# Fitting an antibody to a charged surface on a PilZ domain

How do you grip a protein surface where a phenylalanine lies among arginines, lysines and acidic side chains? The ring calls for nonpolar company, while its neighbours need polar partners to replace the water they give up. That is the problem at this site on a PilZ domain-containing protein from Nitrobacteraceae, and the binder facing it is an antibody Fv. All structures and binding effects here are inferred by computation, not observed in experiments.

Target: MSEHRIAPRKRVFKAGTIEFGGGGIDCTVRNLSDTGAALSVESPAGIPSEFNLVVVSDQISRMCRVVWRKENRIGITFD

Starting antibody: VH: QVQLVQSGAEVKKPGASVKVSCKASGYTYRHYLLSWVRQAPGQGLEWMGVIDSLGDTEYAQKLQGRVTMTTDTSTSTAYMELRSLRSDDTAVYYCARHVRNSPAVWGQGTTVTVSS VL: DIQMTQSPSSLSASVGDRVTITCRASEDISSSLSWYQQKPGKAPKLLIYAASNLATGVPSRFSGSGSGTDFTLTISSLQPEDFATYYCQQSYLNWTFGQGTKLEIK

Predicted complex (target, then binder):
């Protein structure tokens, strides 16, 4: 029955940073799993399709790819 | 450096509501998390909920349906409203700004007394 | 919710003693744990974040260790001003405080 295993998502509420091109944009990290997350941002404008997500408190520094954008939220997968 | 100043003490009757304010002064952050934490007399700290600078919230399950947290960025002020007050809501209420995802900068506290 | 259990609930110790307070999480919280000091009538003060990092302005006699479910706050040489109640707090999934440990100085 192992093929039905998916990475569980946790409803989290954490400050994080979207890093790209030597700069960073603050975000709130929600719905975190081993494979992805939802991020809340003030504006999705100018955020590239690939970037590094950093959450210092959780020792996260991972490359990720945008899979959807909606209003002030973006969904990402980790590489 | 940010300082948090809270509104003054309140005395309420059971069934009423209370709205506590938390005004930030000094250096302001573009993006922040802020928690509300309460402490009943002689008791430990109880997390009530968190709000970010965009107005997104998460509340402690015990308080879901009775609490509302909001922000007003134009005045750098956060608010916590607790409705349908009971005597066991008597507590000191704190706001706290997060640093590295930990409540780090605390307001002075607001005493709310609920008595008949 | 993740429950945080502190031990002991209270203790008495002498100036100069080494004091250890423990905190256990009901599930793995990695290193997402903070320690606070609270004196009567005052707001809590952050001592340690991310299990082992000393907050700005906190004396070096305070240290934290642990990961996963078991965490420790150590005061290497107790001072008279360390009389307080100490709380652990997880930030892995929301924020939950331990019940507190009251430290009394003999």
């Amino acid at each position: 029955m192992s093929e039905h295993r998916i990475a569980p998502r946790k409803r989290v509420f954490k400050a994080g940073t979207i890093e790209f091109g030597g700069g960073g944009i603050d975000c709130t990290v929600r719905n975190l799993s081993d494979t992805g997350a939802a991020l809340s941002v003030e504006s999705p404008a100018g955020i590239p399709s690939e970037f590094n997500l950093v959450v210092v408190s959780d020792q996260i520094s991972r490359m990720c790819r945008v899979v959807w954008r909606k209003e002030n939220r973006i969904g990402i997968t980790f590489d | 450096q940010v300082q948090l100043v809270q509104s003054g003490a309140e005395v309420k009757k059971p069934g009423a509501s209370v709205k506590v304010s938390c005004k930030a002064s000094g250096y302001t952050y573009r993006h922040y998390l802020l928690s509300w934490v309460r402490q009943a007399p002689g008791q430990g700290l109880e997390w009530m909920g968190v709000i970010d600078s965009l107005g997104d919230t998460e509340y402690a399950q015990k308080l879901q349906g009775r609490v509302t947290m909001t922000t007003d960025t134009s005045t750098s002020t956060a608010y916590m409203e607790l409705r349908s007050l009971r005597s066991d809501d008597t507590a000191v209420y704190y706001c706290a700004r997060h640093v590295r995802n930990s409540p780090a900068v605390w307001g002075q506290g607001t005493t709310v007394t609920v008595s008949s | 919710d993740i429950q945080m259990t502190q031990s002991p609930s209270s203790l008495s110790a002498s100036v100069g003693d080494r004091v250890t307070i423990t905190c256990r999480a009901s599930e793995d919280i990695s290193s997402s744990l903070s320690w606070y000091q609270q004196k009567p009538g005052k707001a809590p003060k952050l001592l340690i974040y991310a299990a082992s990092n000393l907050a700005t302005g906190v004396p070096s006699r305070f240290s934290g260790s642990g990961s996963g479910t078991d965490f420790t706050l150590t005061i290497s040489s107790l001072q008279p001003e360390d009389f307080a109640t100490y709380y652990c707090q997880q930030s892995y999934l929301n924020w939950t405080f331990g019940q507190g440990t009251k430290l009394e100085i003999k």

Antibody residues are labelled HC (heavy chain) or LC (light chain), and unlabelled residues belong to the target. Numbering is sequential along each chain. Each step modifies the current lead, the best design so far.

## 1. HC 51 and 100, LC 91 and 92

Q: What happens with HC Ile51 to Tyr, HC Arg100 to Gly, LC Ser91 to Asn and LC Tyr92 to Leu?

A: Predicted binding is reduced. The HC positions give up only marginal contacts. LC 91 loses its backbone hydrogen bond to Lys14, and LC 92 trades a hydrogen bond to Lys10 for packing against Val12. Releasing those lysines may be the cost, though no substitution is isolated. The starting design stays.

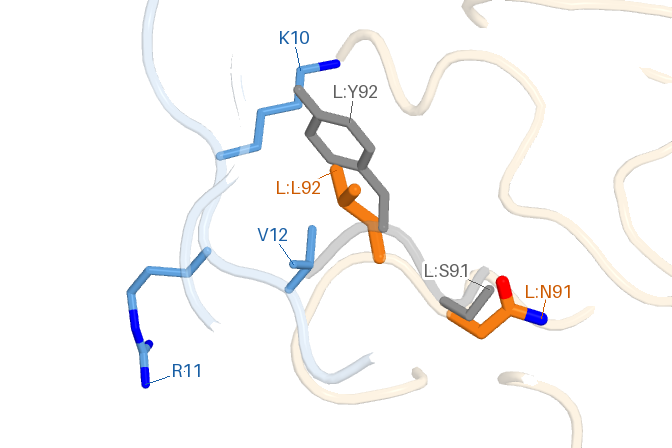
LC Tyr92 to Leu and LC Ser91 to Asn near Lys10, Arg11 and Val12, with the old binder overlaid on the new pose (old side chains gray, new orange, target blue). In every panel, a dashed line is a polar contact in that particular model; a bond that most other predictions lack is treated as absent in the text.

## 2. HC 52

Q: What does HC Asp52 to Arg do?

A: Computed binding goes down sharply, and the substitution is dropped. The aspartate lies against Phe13 and hydrogen-bonds to Thr28. The variant cannot be placed reliably, so its contacts are unknown, but a long cation plausibly fits poorly near Arg30.

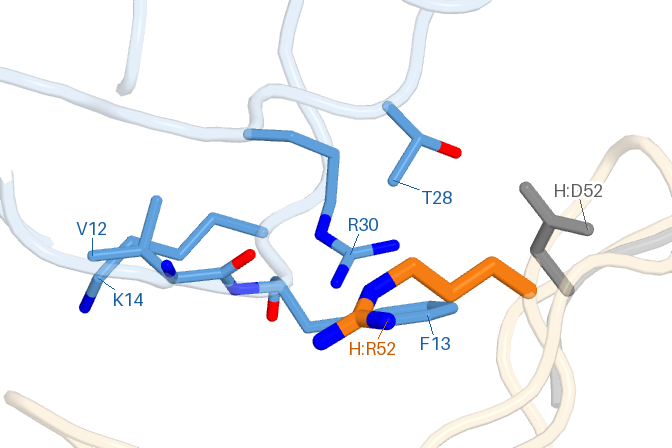
HC Asp52 to Arg, overlaid on the earlier pose, near Phe13, Thr28 and Arg30.

## 3. HC 31, 34, 52 and 54

Q: How about HC His31 to Tyr, HC Leu34 to Met, HC Asp52 to Asn and HC Leu54 to Phe?

A: Predicted binding is essentially unchanged, so none is kept. HC Tyr31 adds contact with Ala15, HC Phe54 loses Ser40, and HC 34 stays off the interface. HC Asn52 preserves the Thr28 hydrogen bond, suggesting that this position can manage without a charge.

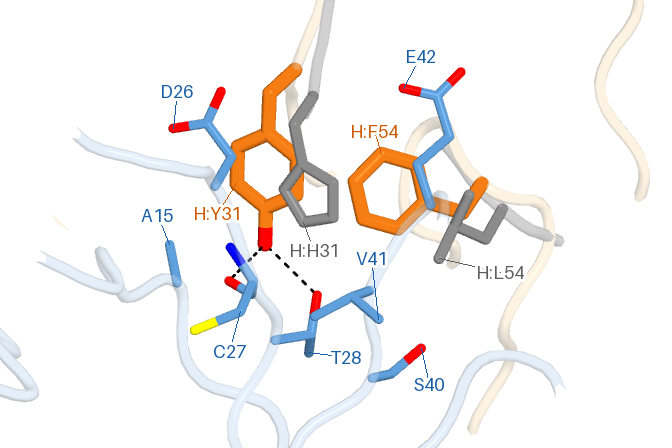
HC His31 to Tyr and HC Leu54 to Phe, with Ala15, Asp26 through Thr28, and Ser40 through Glu42.

## 4. HC 56

Q: What follows from HC Asp56 to Ser?

A: It is expected to reduce affinity. Serine still touches Phe13, but the salt bridges to Arg30 and Arg73 disappear. These arginines appear to need an acidic partner, and the aspartate stays.

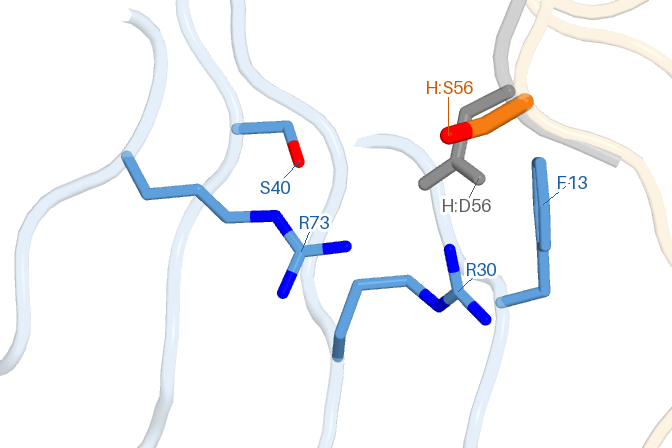
HC Asp56 to Ser beside Phe13, Arg30 and Arg73.

## 5. LC 95

Q: How does LC Trp95 to Tyr fare?

A: Predicted binding is improved. Tryptophan rests against Phe13, whereas tyrosine hydrogen-bonds to that residue's backbone, and LC Leu93 gains contact with Lys10. With HC residues already surrounding Phe13, a backbone partner may be worth more than extra packing. This becomes the current lead.

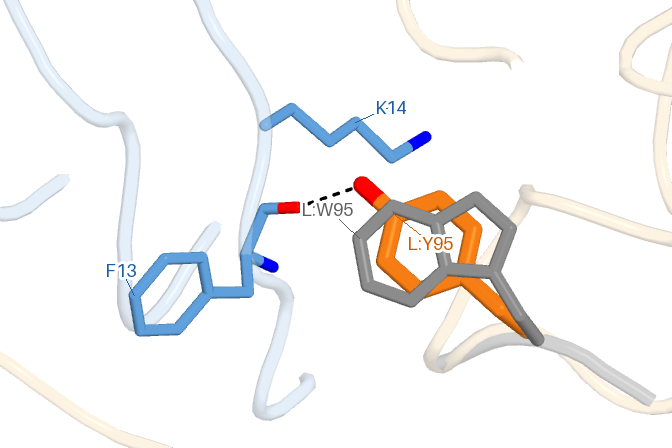
LC Trp95 to Tyr next to Phe13 and Lys14.

## 6. LC 32

Q: What is the effect of LC Ser32 to Gln?

A: It is expected to enhance affinity. Serine hydrogen-bonds only to Asp58. Glutamine keeps that bond, adds others to Lys14 and the Ser57 backbone, and leans on Ser57. Its longer reach and ability to both donate and accept probably outweigh some HC packing lost at Lys14 and Ala15. It carries forward.

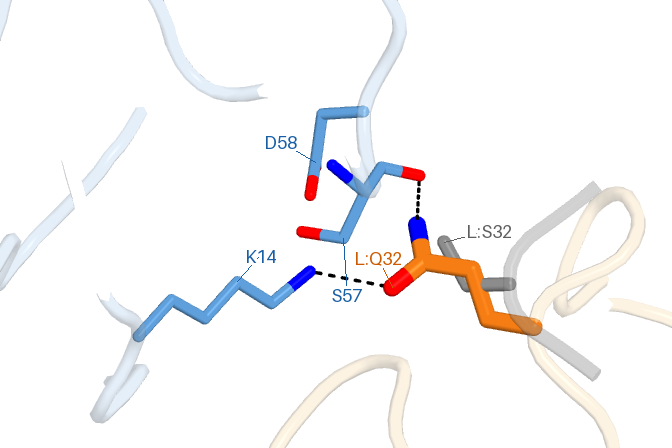
LC Ser32 to Gln among Lys14, Ser57 and Asp58.

## 7. HC 31, 33, 58 and 99

Q: What comes of HC His31 to Tyr, HC Leu33 to Phe, HC Glu58 to Leu and HC Val99 to Asn?

A: The set is predicted to stabilize the complex. HC Tyr31 adds hydrogen bonds to the backbone of Cys27 and Thr28, and HC Phe33 extends its packing to Ala15 and Thr28. HC Leu58 gives up salt bridges to Arg11 and Arg30 but lies against Arg11 and Phe13, while the HC Thr57 backbone picks up Arg30. HC 99 makes no lasting contact either way. The credit cannot be divided, and all four join the current lead.

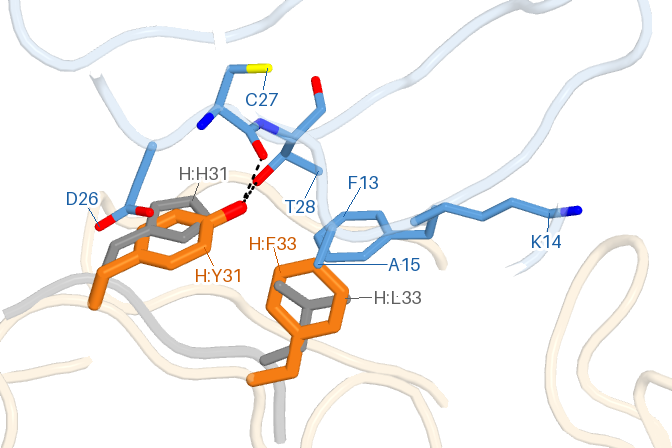
HC His31 to Tyr and HC Leu33 to Phe, with Phe13 through Ala15 and Asp26 through Thr28.

## 8. HC 100

Q: What does reversing a charge, HC Arg100 to Glu, do?

A: Computed binding holds about level. Neither side chain steadily engages the target, which probably explains the indifference. Arginine stays.

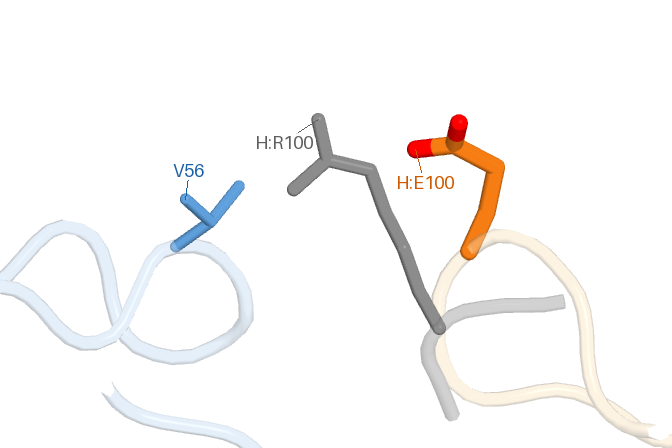
HC Arg100 to Glu near Val56.

## 9. HC 31, 56 and 58, LC 95

Q: How about HC Tyr31 to Lys, HC Asp56 to Tyr, HC Leu58 to Tyr and LC Tyr95 to Leu?

A: The combination is expected to hurt badly and is discarded. HC 56 loses its salt bridges and its bond to Ser40, while HC 31 and LC 95 lose their hydrogen bonds to the target backbone. HC Tyr58 adds contact with Val12, apparently too little to offset so much lost polar pairing.

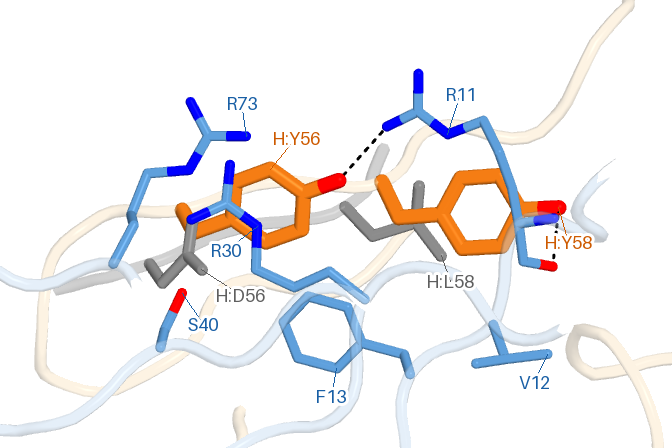
HC Asp56 to Tyr and HC Leu58 to Tyr near Arg11, Val12, Phe13, Arg30 and Arg73.

## 10. HC 33

Q: What happens with HC Phe33 to Ile?

A: Predicted binding is about the same. Isoleucine still covers Phe13, Lys14 and Ala15 but misses Thr28. HC Tyr31 loses its bond to the Thr28 backbone, while HC Arg100 reaches Thr17 and Val56. A ring seems optional here, though the current lead keeps it.

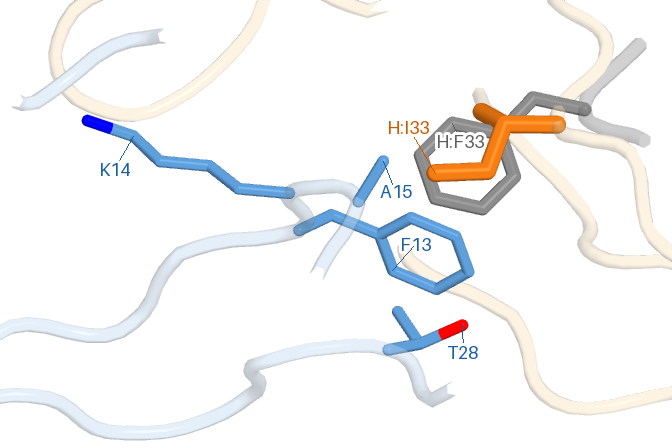
HC Phe33 to Ile with Phe13, Lys14, Ala15 and Thr28.

## 11. HC 100

Q: How does HC Arg100 to Met fare?

A: It is expected to leave affinity much as it was. Methionine settles against Val56, where arginine has no stable contact, but this nonpolar patch seems to offer little. The substitution is not adopted.

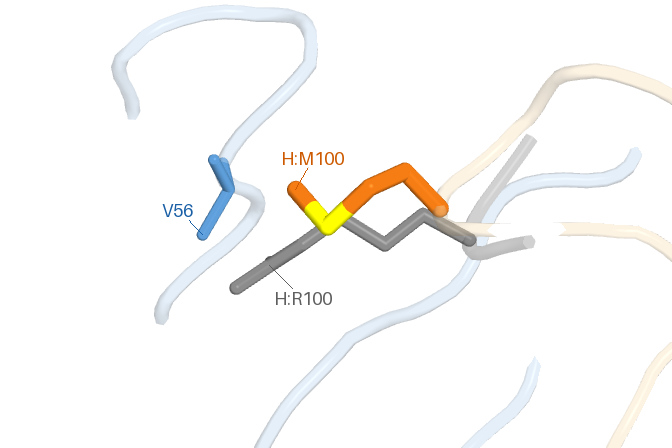
HC Arg100 to Met beside Val56.

## 12. LC 32

Q: What follows from LC Gln32 to Tyr?

A: Computed binding goes down. Tyrosine retains hydrogen bonds to Asp58 and the Ser57 backbone but loses the one to Lys14, which added packing on Asp58 apparently cannot replace. Glutamine stays.

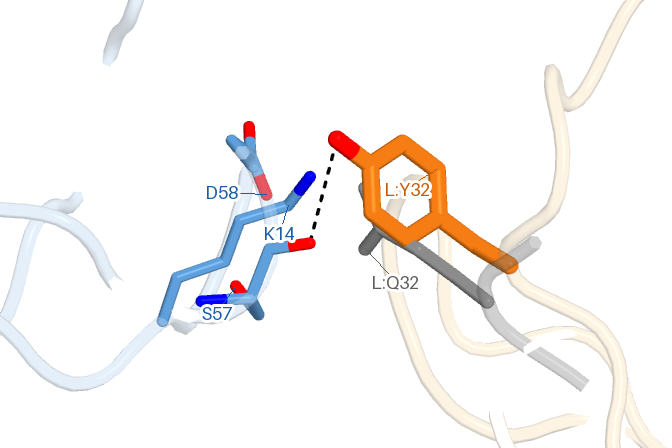
LC Gln32 to Tyr with Lys14, Ser57 and Asp58.

## 13. LC 32

Q: And LC Gln32 to Lys?

A: This is predicted to destabilize the complex and is set aside. Lysine keeps the Ser57 backbone bond and touches Asp58, yet hydrogen-bonds to neither Asp58 nor Lys14. A neutral amide likely suits a spot between opposite charges better than a cation does.

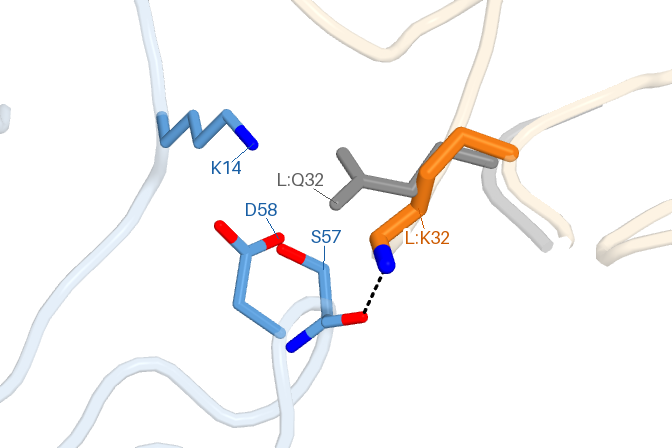
LC Gln32 to Lys with Lys14, Ser57 and Asp58.

## 14. HC 52

Q: What is the effect of HC Asp52 to Glu?

A: Predicted binding is reduced. Glutamate still meets Phe13 but loses the Thr28 hydrogen bond, and HC Leu54 slips off Val41. Since the charge is the same, length is the likely cause. Aspartate remains.

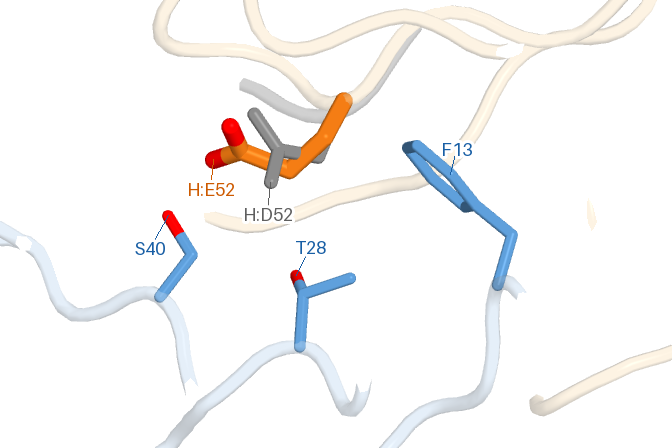
HC Asp52 to Glu near Phe13, Thr28 and Ser40.

## 15. HC 31, 57 and 100, LC 93

Q: What comes of HC Tyr31 to Lys, HC Thr57 to Gly, HC Arg100 to Tyr and LC Leu93 to Phe?

A: The set is expected to hurt and is not kept. HC Lys31 only grazes Asp26, abandoning the bonds to Cys27 and Thr28. HC Gly57 still holds Arg30, LC Phe93 still touches Lys10, and HC 100 stays unengaged. HC 31 is thus the main suspect, though HC Asp56 also loses packing against Arg30.

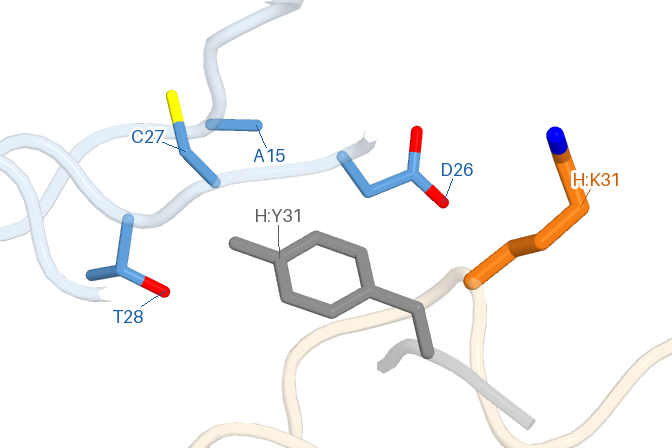
HC Tyr31 to Lys near Ala15, Asp26, Cys27 and Thr28.

## 16. HC 58

Q: What does HC Leu58 to Val do?

A: It is expected to reduce affinity greatly, so leucine stays. Valine touches Phe13 but no longer reaches Arg11. Arg30 also loses its packing with HC Asp56 and its bond to HC Thr57, and LC Leu93 leaves Lys10. Leucine's length may help seat this whole region.

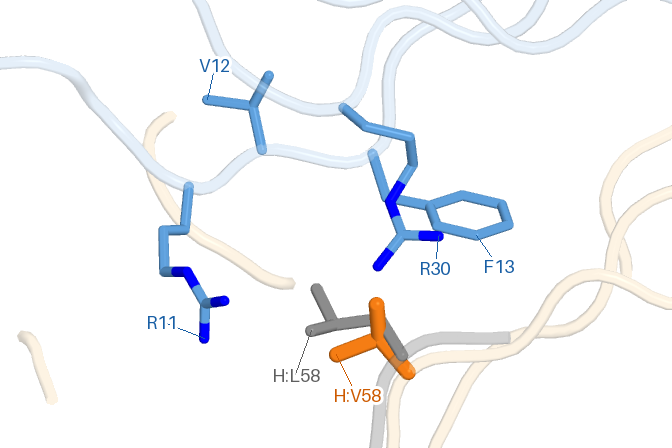
HC Leu58 to Val with Arg11, Val12, Phe13 and Arg30.

## What this target wants

The best design comes from step 7, with predicted binding greatly improved over the start and a confidently modelled interface. It carries HC Tyr31, HC Phe33, HC Leu58, HC Asn99, LC Gln32 and LC Tyr95.

Final antibody: VH: QVQLVQSGAEVKKPGASVKVSCKASGYTYRYYFLSWVRQAPGQGLEWMGVIDSLGDTLYAQKLQGRVTMTTDTSTSTAYMELRSLRSDDTAVYYCARHNRNSPAVWGQGTTVTVSS VL: DIQMTQSPSSLSASVGDRVTITCRASEDISSQLSWYQQKPGKAPKLLIYAASNLATGVPSRFSGSGSGTDFTLTISSLQPEDFATYYCQQSYLNYTFGQGTKLEIK

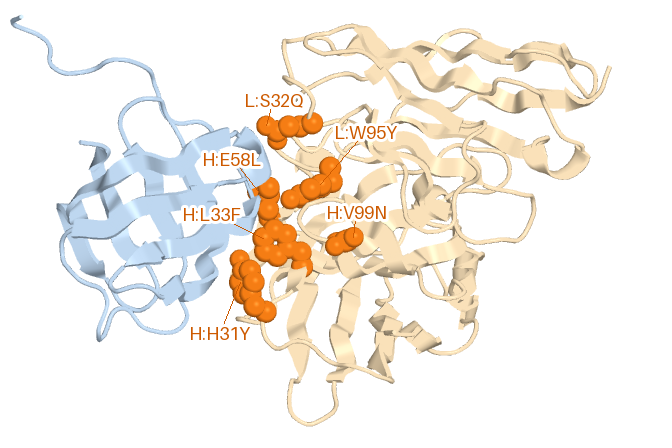
The final complex, with the target pale blue, the antibody pale orange and side chains that differ from the start as orange spheres.

The predictions favor nonpolar cover around Phe13, from HC Val50, phenylalanine or isoleucine at HC 33, and leucine at HC 58, which also reaches Arg11. Around that core they favor closely matched polar groups: aspartate at HC 56 for Arg30 and Arg73, a short hydrogen-bonding side chain at HC 52 for Thr28, and glutamine at LC 32 to link Lys14 with Ser57 and Asp58. Tyrosines at LC 95 and HC 31 engage the target backbone, although the latter is never tested alone. HC 100 appears tolerant.

They disfavor longer side chains at HC 52, losing the acid at HC 56, shortening HC 58 to valine, tyrosine or lysine at LC 32, and probably lysine at HC 31. On this surface, even one carbon more or less can change predicted binding.